# Designing a nanobody against a DUF3499 protein

Our target is a DUF3499 family protein from Actinomycetota.

Target sequence: MRTCAKMRCDAEPVATVSLLYQERRVLIGELLPERDRHLLDLCREHVERMTPPVGWSVQDSRVVTLPDAEPALAV

Starting nanobody: EVQLVESGGGLVKPGGSLRLSCAASGFPVSLYTMAWFRQAPGKEREFVSAIDPSGTTYYARSVKGRFTISRDNAKNSLYLQMNSLRAEDTAVYYCAADRLFYDYRDADDYDYWGQGTLVTVSS

Predicted complex (target, then binder):
Amino acid sequence: MRTCAKMRCDAEPVATVSLLYQERRVLIGELLPERDRHLLDLCREHVERMTPPVGWSVQDSRVVTLPDAEPALAV
Amino acid sequence: EVQLVESGGGLVKPGGSLRLSCAASGFPVSLYTMAWFRQAPGKEREFVSAIDPSGTTYYARSVKGRFTISRDNAKNSLYLQMNSLRAEDTAVYYCAADRLFYDYRDADDYDYWGQGTLVTVSS
């Protein structure tokens, strides 16, 4: 069973996180359907509490909402 | 597996200097936030210093200007140079590591810990 990658955390993961050191970027995406040994599965708390180093960027594709699709009735 | 081993603790007179070392294995020190914490008898563990993967260093107010954190990526080691030591610096000093990027001051945010090295500052 997959659990949060933070030690001593048994919470269910909600996101898969990539640490890109060459780009100095944290990528936060939807939880992958299968575990990737090179990535980190984190629970909501441990995704939200991250404070990347100075000079790093964070990209969280889960919280970026595309402009609403045209409402079915407005087309 | 991940291991951190501190060394360099000892007895030193007030005003003296001491250099602590932390040998890391199982991960590269350059990719983690590395920190020093200390705990005096009967007190809670307190933040001393940290260095993050960007090379940015952080210090507790009580040690800033006296202590210097550094790392050596080739030796995979973390150091704490302690100058102008005072009696209140007496504590067990711990090396800690955090792969994720949480609050560097919060001991609960570090997953990996050494066993500690005792520093005693006494006349």

Every structure and every effect here comes from comparing computer predictions, and none is measured.

## The CDR3 and CDR1 loops

For the L100I/A107G variant, numbered sequentially along the chain, predicted binding improves. In the binder's CDR3, L100 rests against target L40 and L42; isoleucine keeps L42 and reaches K6 and M50. Position 107 makes no consistent contact as either residue. The swaps arrive together, so we can't credit either alone, and both enter our working design.

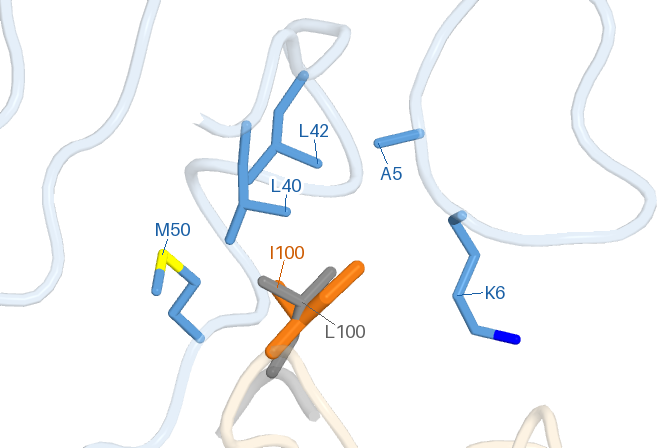
L100I beside target K6, L40, L42 and M50, with the old side chain in gray, the new one in orange and target residues in blue. Here and below, any dashes link polar atoms that lie close in one sampled model; the text goes by what most predictions agree on, which may be fewer bonds.

Once L31R is made, the binder is expected to grip the target more tightly than the working design does. In CDR1, leucine and arginine both lie against target Y21 and hydrogen-bond to it through their backbone, so the local contacts don't explain the gain. Nearby, binder P53 shifts from target Y21 to target P53, and binder S54 gains a hydrogen bond to the backbone of target V54. The benefit may be indirect. We keep R31.

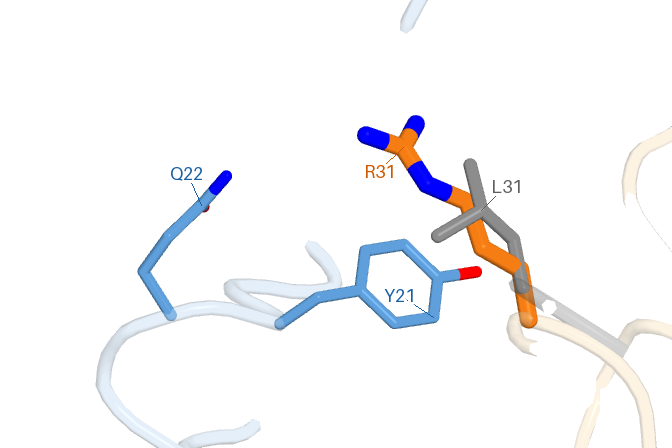
L31R beside target Y21 and Q22.

With D103S/D109S, the binder's predicted hold loosens. Binder D103 only grazes target T51, and serine there has no regular partner. Binder D109 has a salt bridge to R49 on the target's helix, while S109 just brushes target K6. The lost charge pair is the likelier cause, though this design doesn't isolate it. Both aspartates stay.

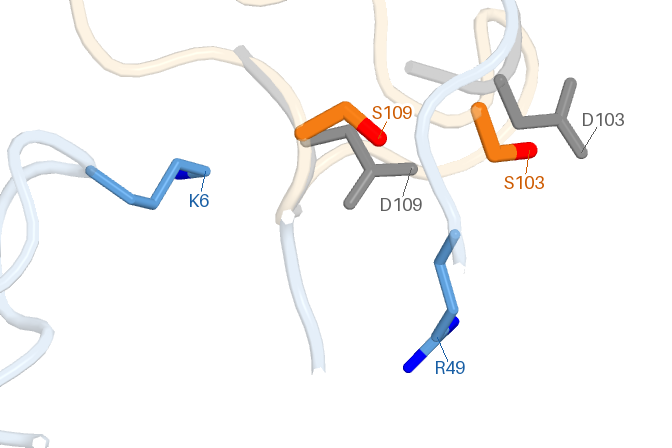
D109S and D103S, shown with target K6 and R49.

So here's the deal with R31L/F101Y: it is predicted to bind far worse. The binder can't be placed reliably, so we have only the old contacts to read. Binder F101 nestles among target L19, P52, P53 and W56, with a backbone-to-backbone hydrogen bond to T51. R31L undoes our earlier gain beside target Y21, but this drop is larger, which suggests that tyrosine's hydroxyl also sits badly in that nonpolar pocket. We take neither swap.

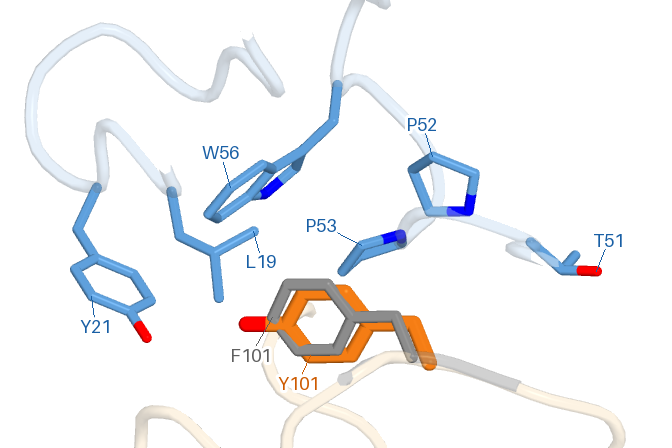
F101Y among target L19, T51, P52, P53 and W56.

The computed change in binding for R31S/D111Q is a large decrease. Again, no trustworthy arrangement of the complex emerges. Beforehand, binder R31 lies against target Y21, while D111 forms a salt bridge with target K6 and a hydrogen bond to the backbone of M7. Glutamine can hydrogen-bond but has no charge to offer the lysine. That may matter, as may the loss of arginine, and the working design stands.

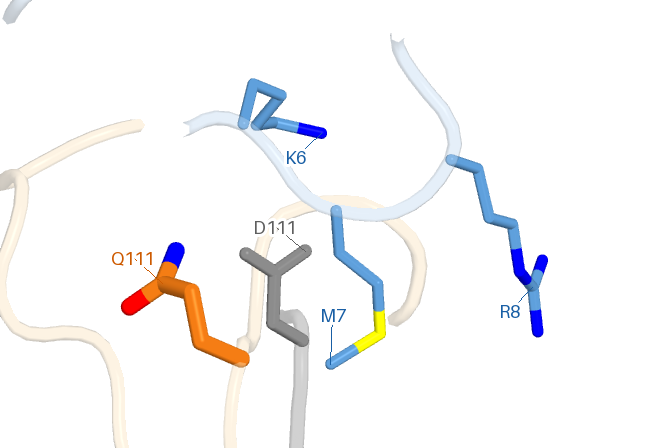
D111Q beside target K6, M7 and R8.

## Position 100 and the target's leucines

I100L/Y104V, placed in the working design, shifts predicted binding strongly in our favor. Binder I100 touches target K6, L40, L42 and M50; leucine trades M50 for L19, settling against the leucines of the target's strands. Position 104 has no lasting contact before or after. Elsewhere, binder D98 gains a salt bridge to target K6, D109 gains a backbone hydrogen bond to that lysine, and F101 reaches target V26, while some CDR2 contacts fall away.

Notice that leaving leucine and returning to it have each been part of an improvement. We therefore can't rank leucine against isoleucine, and the partner swaps may be acting through the shape of the loop. We carry L100 and V104 forward.

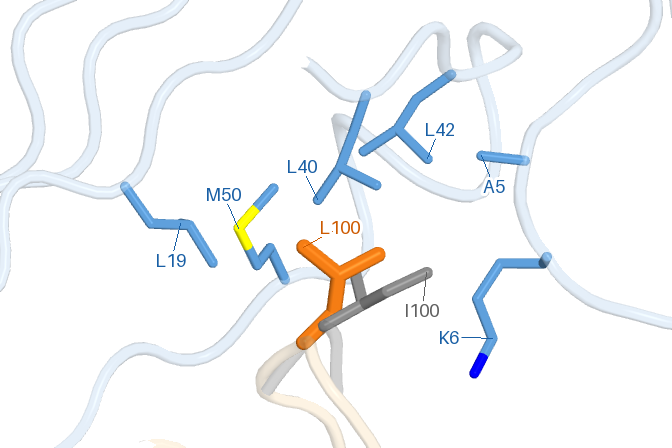
I100L among target K6, L19, L40, L42 and M50.

For L100Y/Y112R, modelled binding deteriorates sharply. Tyrosine at 100 finds a hydrogen bond to the backbone of target A5 but gives up L19 and L42. Binder Y112 lies against target M7, which arginine hardly reaches. Both swaps sacrifice nonpolar contact, which plausibly outweighs the new bond, and we keep neither.

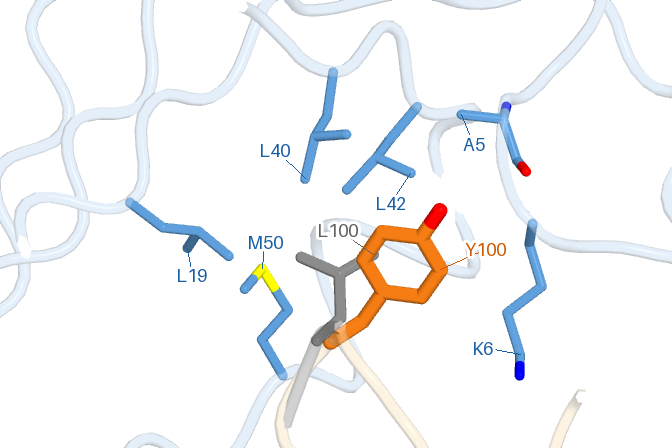
L100Y with target A5, K6, L19, L40 and L42.

## Position 102 and the target's helix

Once Y102D/D103S is made, the expected grip is far looser. Binder Y102 fits against target K6, H46, R49 and M50, hydrogen-bonds to the backbone of H46, and uses its own backbone to bond with T51. Aspartate retains only K6, now with a salt bridge. At 103, a faint touch on target T51 becomes a faint touch on R49. A new charge pair seems a poor exchange for the ring's broad contact, and we set this design aside.

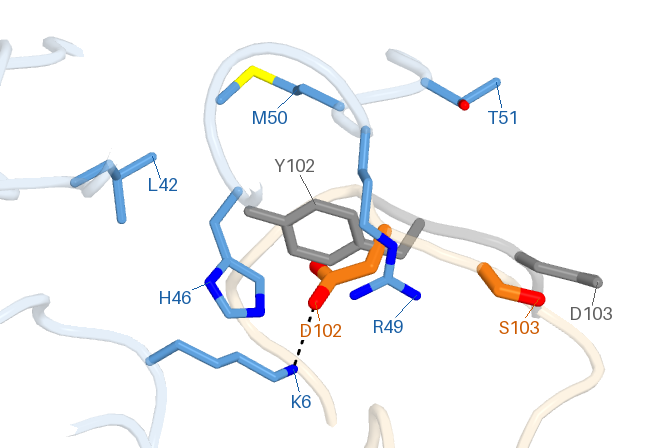
Y102D and D103S near target K6, H46, R49, M50 and T51.

With Y102I alone, the predicted hold loosens greatly. Isoleucine merely skims target K6 and T51, and the contacts with the helix are gone, although binder F101 picks up some packing next door. This time we can pin the loss on position 102. Being hydrophobic is apparently not enough there; a short, branched side chain probably lacks the reach. Y102 stays.

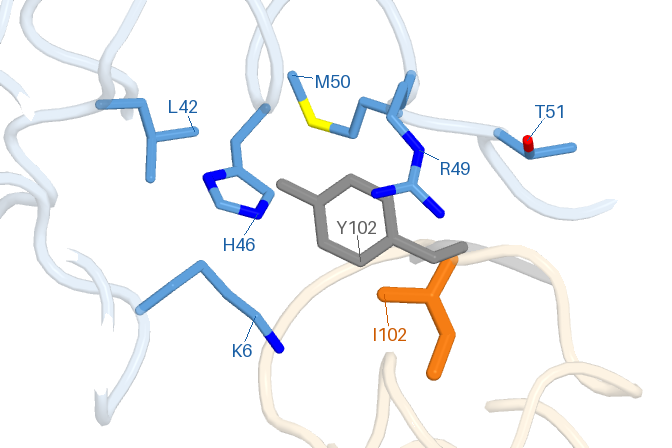
Y102I with target K6, H46, R49, M50 and T51.

And the story with T56P/Y102K is much weaker predicted binding. In CDR2, proline sits more fully against target V54 than threonine does, and binder D52 gains contact there too. Lysine at 102 touches and hydrogen-bonds to target H46, but it loses tyrosine's other partners and brings a positive charge close to target R49. Lost packing and repulsion probably outweigh anything CDR2 gains. Neither swap goes forward.

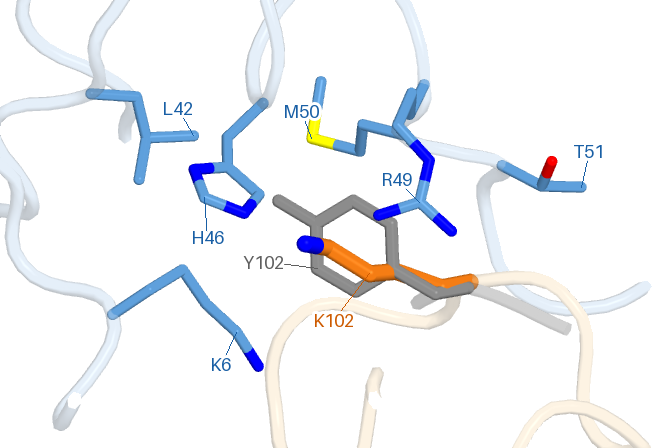
Y102K near target H46, R49 and M50.

## Around target K6 and M7, and the neighboring patches

For S54R/D111K, the computed change in binding is a steep fall. Binder S54 lightly touches target R24, P53 and V54; arginine bonds to the V54 backbone but sits near the positive R24. At 111, lysine loses the salt bridge to target K6 and the hydrogen bond to M7. Binder D98 also loses its bridge to K6, though D109 forms one. Each swap puts positive charge into an already positive region, so either could be responsible, and we discard both.

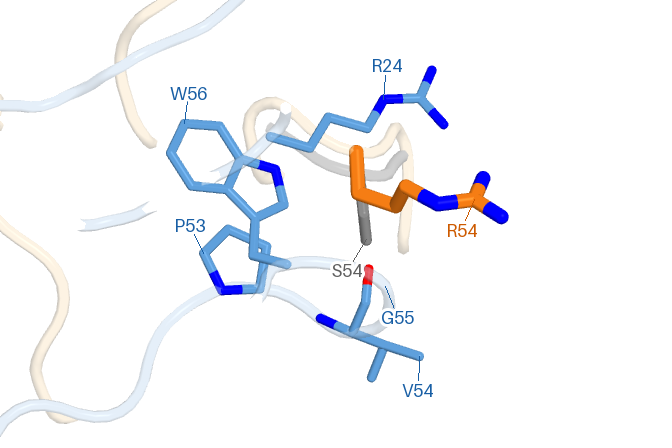
S54R beside target R24, P53 and V54.

D111E, placed in the working design, shifts predicted binding unfavorably. The charge is the same, and the side chain is just one carbon longer. Yet glutamate, while still touching target M7, loses the hydrogen bond to its backbone and the salt bridge to K6. The neighbors feel it too: binder D109 pairs with K6 in place of D98, and Y112 comes off M7. This site seems to care about length as well as charge, so we keep aspartate.

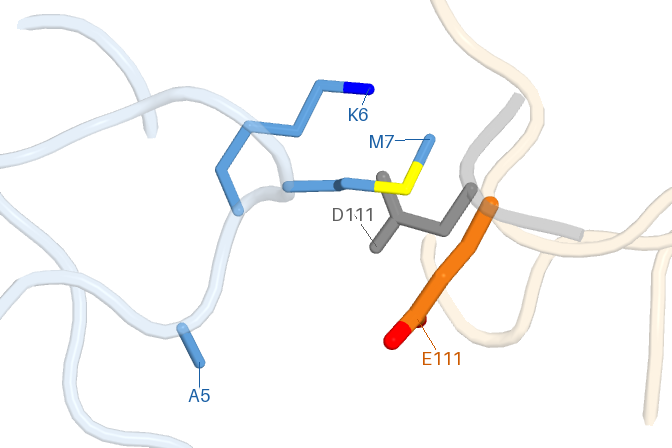
D111E beside target A5, K6 and M7.

For R31N/Y102F, binding is predicted to deteriorate a great deal. Asparagine at 31 still lies against target Y21. Phenylalanine keeps the ring's contacts with target K6, H46, R49 and M50, but the hydrogen bonds to H46 and T51 disappear, as does binder D98's bridge to K6. That points toward a role for tyrosine's hydroxyl, although losing R31 may contribute. The working design is unchanged.

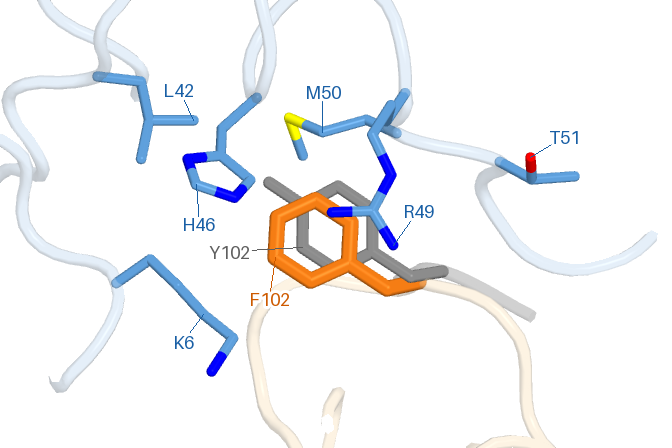
Y102F among target K6, H46, R49, M50 and T51.

Once R31N/D111I is made, we expect a far looser grip. Position 31 again keeps its contact with target Y21. Isoleucine at 111 touches target M7, but its side chain can form neither the salt bridge nor the hydrogen bond. As with lysine and glutamate there, binder D98 lets go of target K6 and Y112 leaves M7. D111 may therefore help organize its neighbors, though R31N could share the blame. We pass on both swaps.

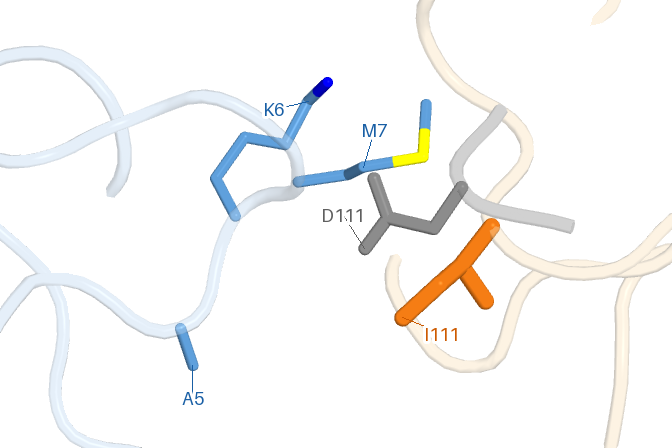
D111I next to target A5, K6 and M7.

## The base of CDR3

With S54Q/D98Y, the modelled hold becomes much looser. Glutamine at 54 settles against target P53, which serine only grazes. Tyrosine at 98 replaces a salt bridge to target K6 with a glancing touch; binder L100 also loses K6, and Y102 loses its backbone bond to target T51. Disturbing the group around that lysine is a plausible cause, but the two swaps aren't separated. Neither is kept.

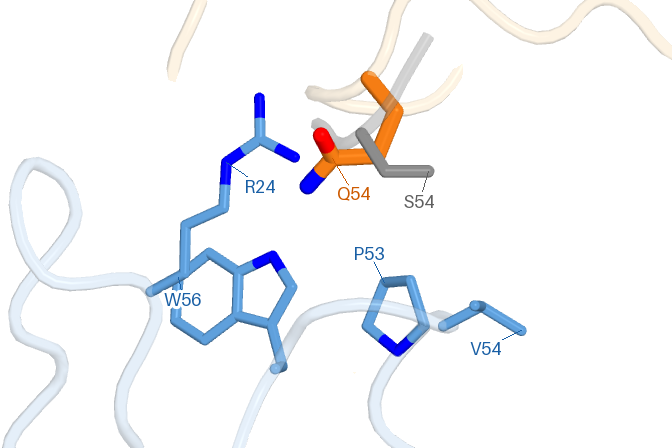
S54Q beside target R24, P53, V54 and W56.

As for R99M, it is predicted to bind worse. Arginine and methionine both lean on target L40, and no other contact changes, so the contacts offer no explanation. R99 stays.

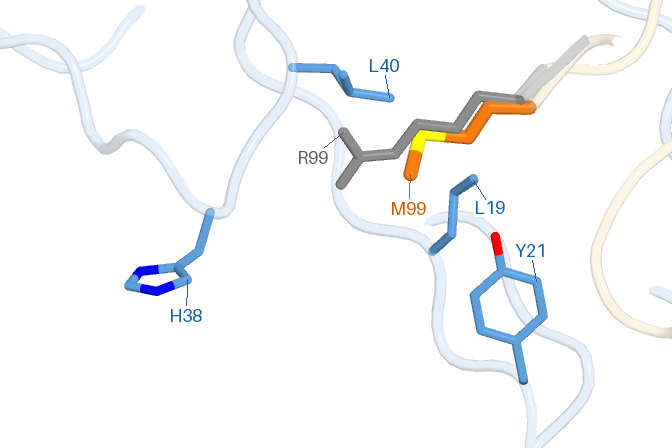
R99M with target L19, Y21, H38 and L40.

## The whole interface

The best design overall is the one that emerges from I100L/Y104V. It differs from the start by L31R/Y104V/A107G, is predicted to bind far better, and has a confidently modelled interface.

Its sequence: EVQLVESGGGLVKPGGSLRLSCAASGFPVSRYTMAWFRQAPGKEREFVSAIDPSGTTYYARSVKGRFTISRDNAKNSLYLQMNSLRAEDTAVYYCAADRLFYDVRDGDDYDYWGQGTLVTVSS

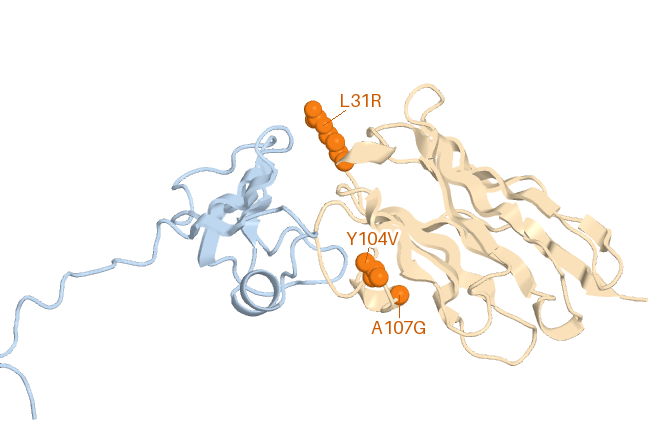
The final complex, with the target in pale blue, the binder in pale orange and the side chains of L31R/Y104V/A107G as orange spheres.

So what does this target want? The predictions favor an interface carried by CDR3. They favor an aliphatic side chain at binder position 100 against the target's leucines, and phenylalanine at 101 in the pocket of target V26, P52, P53 and W56. At 102 they favor tyrosine, which offers the target's helix both a ring and a hydroxyl.

Around that core, they favor aspartates: binder D98 and D111 for target K6, and D109 for target R49. Binder Y112 covers target M7, and arginine is preferred at binder positions 31 and 99, for reasons the contacts leave open. Binder V104 and G107 accompany gains without steadily touching the target, though neither is tested alone.

The predictions argue against putting tyrosine at 100 or 101, replacing it at 102, lengthening or neutralizing D111, and bringing positive charge near target K6, R24 or R49. Much of that advice rests on paired swaps; the most direct evidence is for R31, R99, Y102 and D111.